# Shaping a minibinder for a DUF3572 domain-containing protein

The target is a DUF3572 domain-containing protein from Alphaproteobacteria.

Target sequence: MQQEAAEALALEALGWIASQEDLMGVFLGATGSDVATVRAQAQDPQFLVSVLDFLLMDDAWVIGFCDAQGRAYDAPMRALAALPGGAQMHWT

Starting binder sequence: QRRRIIRAFRRFFRRFARLYRRAGPGNRELIRYLARAFARLIRRLARRYGLSPEEMEELERMEREFMRELQ

Structure prediction before any mutation:
Amino acid sequence: MQQEAAEALALEALGWIASQEDLMGVFLGATGSDVATVRAQAQDPQFLVSVLDFLLMDDAWVIGFCDAQGRAYDAPMRALAALPGGAQMHWT
Amino acid sequence: QRRRIIRAFRRFFRRFARLYRRAGPGNRELIRYLARAFARLIRRLARRYGLSPEEMEELERMEREFMRELQ
């Protein structure tokens, strides 16, 4: 997966999270973020890594996103691997 | 095929429109902003695949038309 395609998927995932009122609140809490920070960083690949990391914490969220958007269930993981810093977040 | 990029662009914008309409008022502006950020990414990808200036302008027109529909 190309980096731009991975960034696009992560933006789509963030939009899906934001459309889920309760899940958006959980995302902001888990990432230590707020809506203003999300707007400022939405195009930053490092922030987009955190969006995919969040989504991948729960299989139900991955399934819900992929079903809603018509994506293969492995697409979020492949997108994470294609982003700069995505592998870095998993090196520990 | 370059036509696949234009079709993908339309599909993704329709998906953002659905997400926008379902979101609560506080998150709608964020989703609208994300749709614009998505459009910038797709234009970068289209340039990488060598879309013509005419095709690039079509993508820009599509973005403007679509963003108008979100308000």

All structures and effects on binding described here are computed predictions, not laboratory measurements.

## Helix 2 along the target's surface

How does I31V, in the binder's second helix, affect binding strength? Predicted strength is essentially unaffected. I31 rests against target A18 and S19, whereas valine, one carbon smaller, only grazes G15 and A18. A looser hydrophobic fit seems tolerable here. The starting design remains the template, the best design so far, on which each mutation is made.

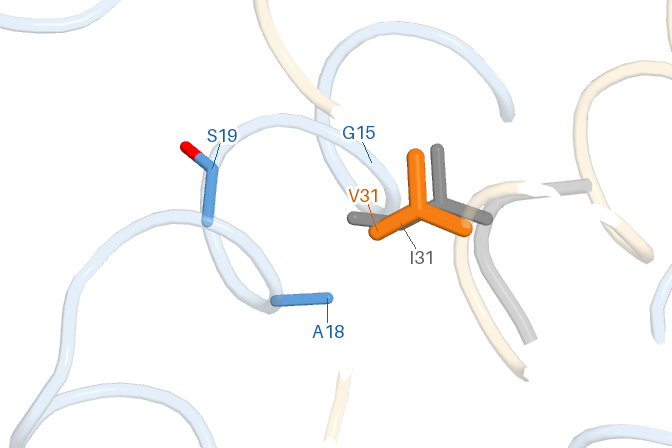
I31V beside target G15, A18 and S19, with the old side chain in gray, the new one in orange and target residues in blue. The close-ups each come from a single predicted structure, whose polar contacts are dashed; only those that persist from model to model count as bonds in the text.

Is A37L, further along helix 2, a gain, a loss or neutral for binding? It is a predicted gain, and this design becomes the template. Alanine touches target L11 and Q43; leucine keeps both and also reaches A42. The added nonpolar surface probably outweighs two losses elsewhere: binder Y33's hydrogen bond to the backbone of target R39, and binder R44's salt bridge with target E7.

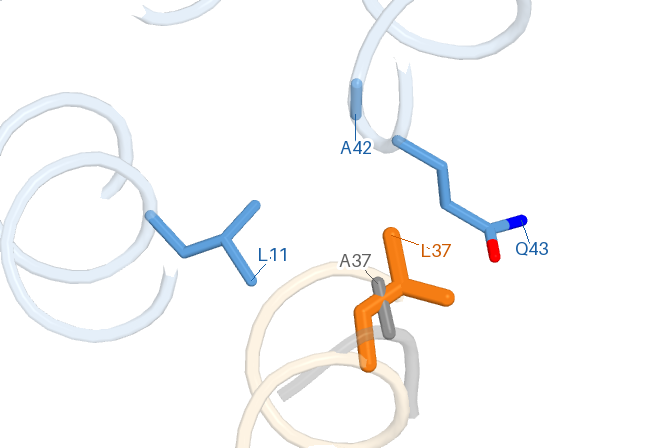
A37L with target L11, A42 and Q43.

Does I31S enhance binding? No, it sharply reduces predicted binding, and I31 stays. Isoleucine's packing against target A18 and S19 dwindles to a faint touch on A18. Since valine also makes only light contact yet is tolerated, the likely problem is that serine is too small and polar.

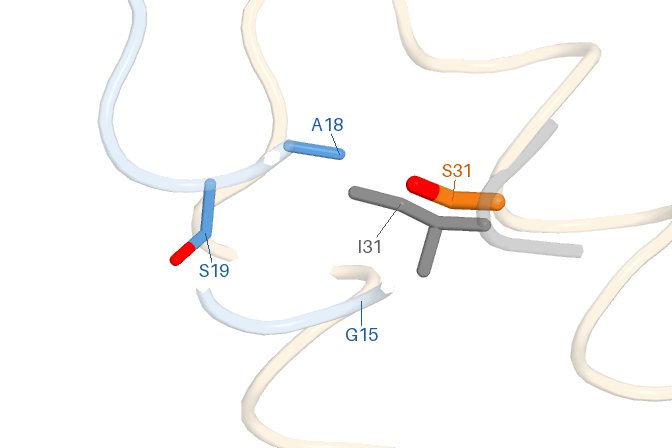
I31S near target G15, A18 and S19.

What affinity change is expected for L34F, in helix 2? A decrease, so the template keeps leucine. L34 contacts target L14, while phenylalanine also meets G15, V38 and A42. Binder Y33 regains its hydrogen bond, but binder L30 loses target V38. The ring may crowd its neighbor: touching more residues need not mean fitting better.

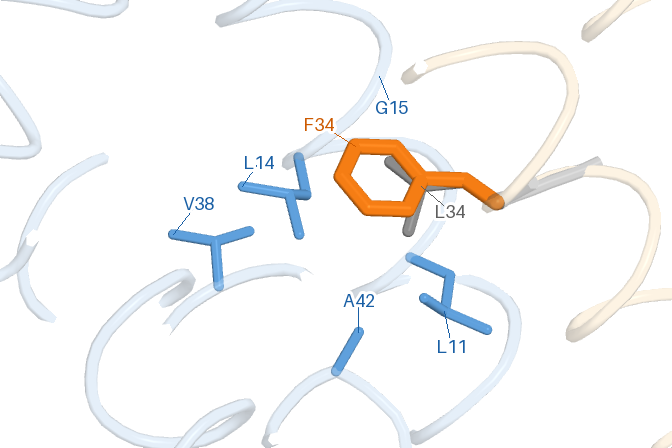
L34F among target L11, L14, G15, V38 and A42.

Is R48T, near the far end of helix 2, an upgrade? No, it is predicted to be more of a sidegrade, and R48 stays. Arginine forms a hydrogen bond with target Q2 and a salt bridge with E4, while the short, neutral threonine finds no lasting partner. These polar contacts apparently add little, perhaps because water competes for them.

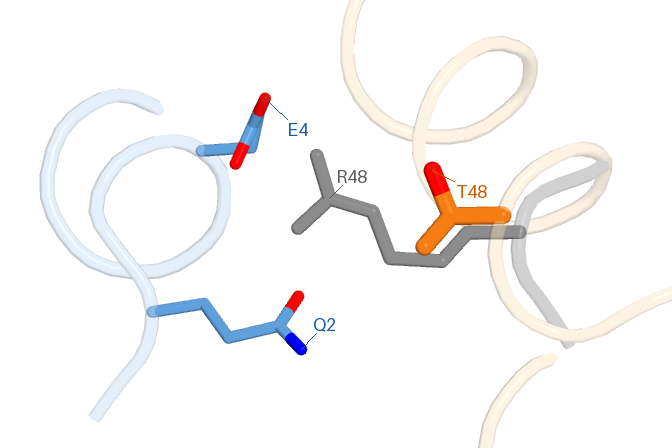
R48T with target Q2 and E4.

## The nonpolar patch around target L11 and L14

Is it fair to say that L37I outperforms the template? No, predicted performance is on par, and leucine stays. Isoleucine holds target L11 and Q43 but misses A42. Elsewhere, binder Y33, R44 and Y49 pick up polar contacts with target R39, E7 and Q2, respectively, while binder L30 loses R39. These shifts may balance out, or a hydrophobic side chain of this size may simply be enough.

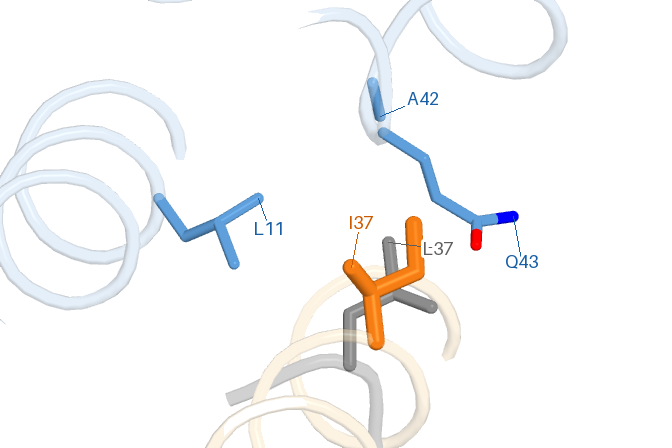
L37I beside target L11, A42 and Q43.

What does L34I do to binding strength? Predicted strength increases, and L34I joins A37L in the template. Isoleucine preserves leucine's contact with target L14 and adds L11, while binder R44 gains a salt bridge with target E4. Leucine and isoleucine are the same size, so branching closer to the backbone probably suits the shape of this nonpolar patch.

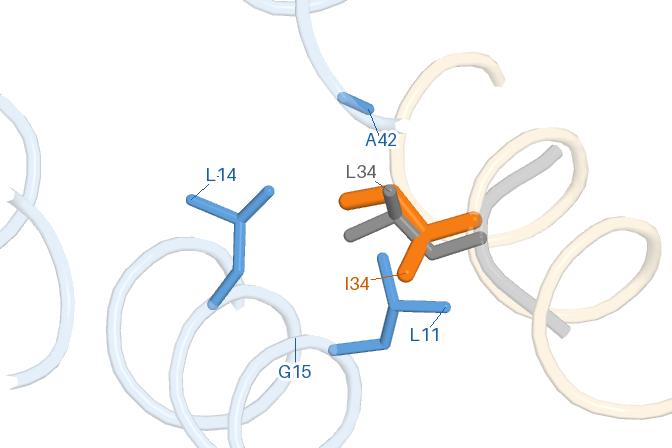
L34I with target L11, L14, G15 and A42.

## The stretch facing target V35 to Q43

Does Y33K, in helix 2, count as a gain, a loss or neutral? It is a large predicted loss, and tyrosine stays. Y33 lies against target R39, but with lysine the binder cannot be reliably placed on the target. Repulsion between lysine and arginine is plausible, as is the cost of losing the ring, though there are no dependable new contacts to inspect.

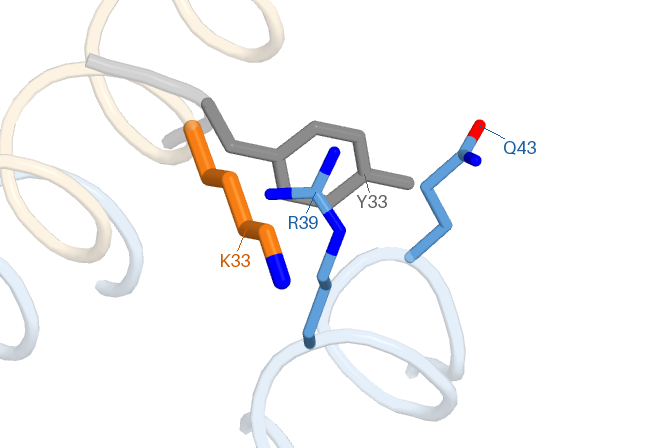
Y33K laid onto the earlier design's pose, with target R39 and Q43.

Does L30W, early in helix 2, improve binding? No, modelled binding is much weaker, and the template keeps L30. Leucine nestles against target V35, V38 and R39; tryptophan keeps the valines and trades R39 for M24. Further away, binder F12 loses target R71, and binder F16 and F38 both lose target E12. The bulky ring may shift the whole binder enough to loosen that packing.

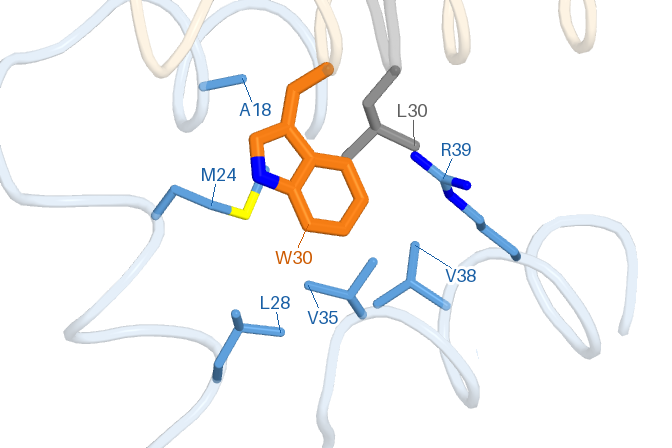
L30W among target A18, M24, L28, V35, V38 and R39.

How is affinity expected to change with L37T? It falls steeply, so the mutation is dropped. Threonine retains target L11 and Q43 but loses A42. Binder A23 and L45 also lose their packing against target S19 and A5, and binder R44 loses its salt bridge with target E4. Isoleucine misses A42 without penalty, so threonine's smaller size and polar hydroxyl are likelier causes than that contact alone.

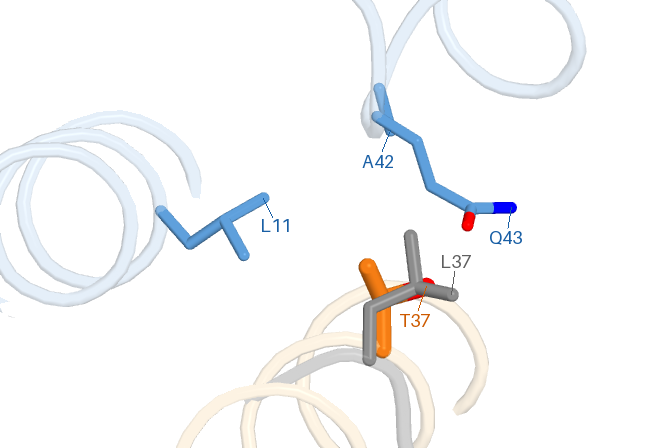
L37T next to target L11, A42 and Q43.

Is L37A, which restores the starting residue, an upgrade? No, it is a major predicted downgrade, and L37 remains. Alanine touches target L11 and Q43 but falls short of A42, and packing rearranges elsewhere, with binder F12 and F38 losing target R71 and E12. Hydrophobic bulk at position 37 appears to matter with I34 in place too.

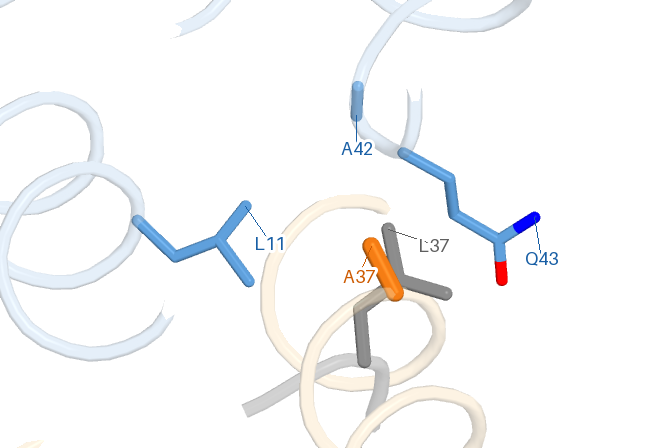
L37A with target L11, A42 and Q43.

Can Y33V be said to outperform the template? No, it is predicted to underperform badly, and Y33 is kept. Tyrosine's contact with target R39 gives way to a complex with no trustworthy arrangement. Valine is uncharged, so repulsion cannot explain both mutations at this position. Their shared problem is more likely the loss of tyrosine's broad ring, a surface well suited to lying against arginine.

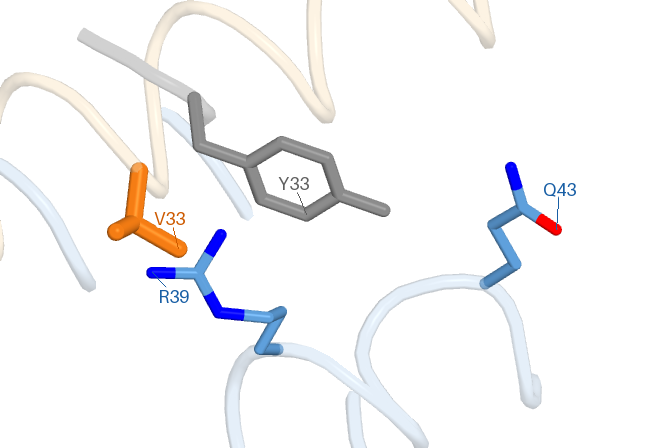
Y33V laid onto the earlier design's pose, beside target R39 and Q43.

## The charged edges

What impact does R44Y, late in helix 2, have on binding strength? Computed strength decreases, so arginine stays. R44 both leans on target E4 and forms a salt bridge with it. Tyrosine preserves the packing but cannot pair charges, which suggests that a positive charge matters more here than at binder position 48.

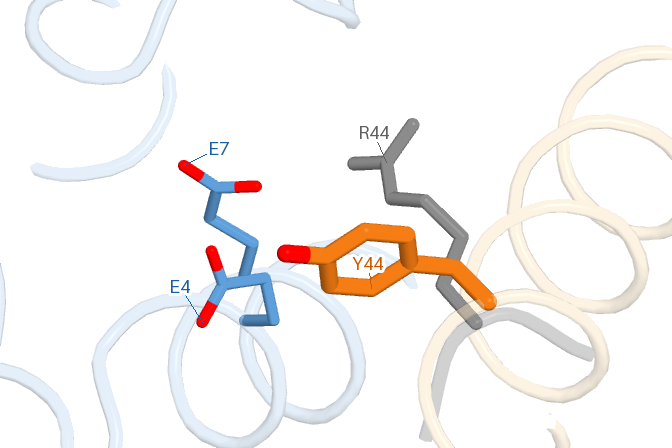
R44Y with target E4 and E7.

Is E29N, near the start of helix 2, a gain, a loss or neutral? It is a predicted loss, and the template is unchanged. The mutation removes a negative charge, but glutamate and asparagine both only brush target R39, so the contacts do not explain the result.

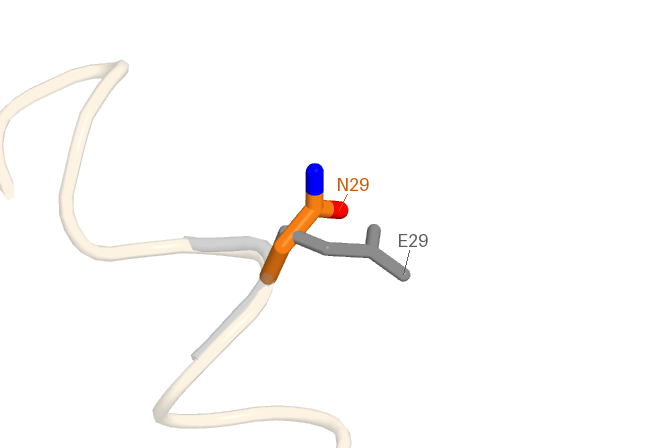
E29N on the binder, with no target residue close enough to be drawn.

## The target helix from E4 to L14

Does L41V, in helix 2, enhance binding? Yes, it enhances predicted binding and is carried into the template. Leucine sits against target E7 and A8; valine keeps both and adds E4. Binder F38 now reaches target L11, binder R48 settles against target E4, and binder R44 switches its salt bridge from E4 to E7. The shorter side chain may let the helices sit more snugly together.

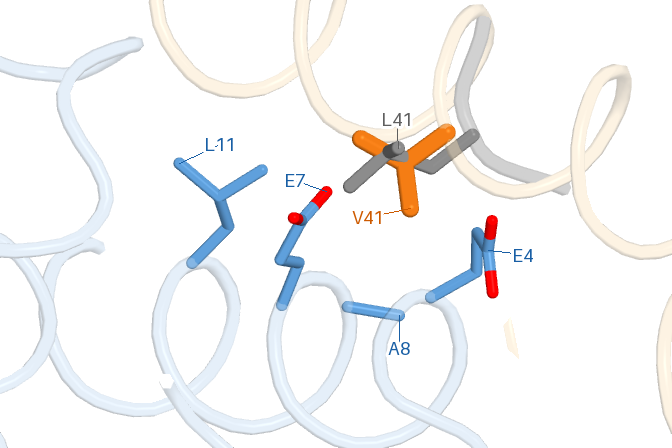
L41V among target E4, E7, A8 and L11.

What is the expected affinity change for I34R? A large decrease, so I34 stays. Isoleucine fits against target L11 and L14, whereas the arginine design has no convincing bound position. Burying a long, charged side chain against these leucines would probably be costly.

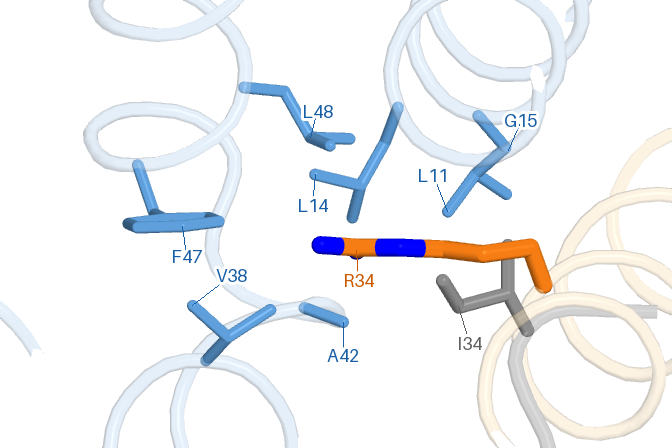
I34R laid onto the earlier design's pose, with target L11, L14, G15, V38, A42, F47 and L48.

## The interface as a whole

The best design carries L34I, A37L and L41V. It is predicted to bind far better than the starting design, and its interface is modelled with confidence.

Final binder sequence: QRRRIIRAFRRFFRRFARLYRRAGPGNRELIRYIARLFARVIRRLARRYGLSPEEMEELERMEREFMRELQ

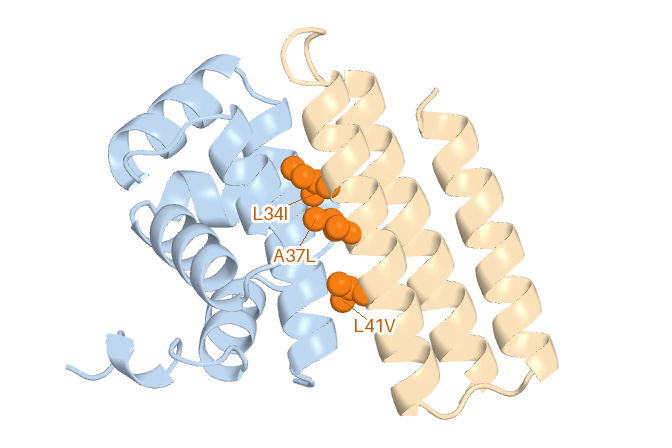
The final complex, with the target in pale blue, the binder in pale orange and the side chains that differ from the start as orange spheres.

The predictions favor a closely fitted hydrophobic face on binder helix 2. That means isoleucine at 34 against target L11 and L14, leucine or isoleucine at 37 against L11 and Q43, and compact valine at 41 against E4, E7 and A8. Leucine suits binder position 30, and either isoleucine or valine suits 31.

Around this face, they favor binder Y33 against target R39, binder R44 near target E4 and E7, and glutamate over asparagine at 29, while position 48 accepts threonine as well as arginine. Binder F12, R15, F16 and L19 in helix 1, A23 and N27 in the loop, and F38 and L45 in helix 2 also contact the target, but their preferences are untested.

The changes to avoid, according to the predictions, are large rings at 30 or 34, a positive charge at 34, small or polar side chains at 31 or 37, and giving up the ring at 33 or the charge at 44.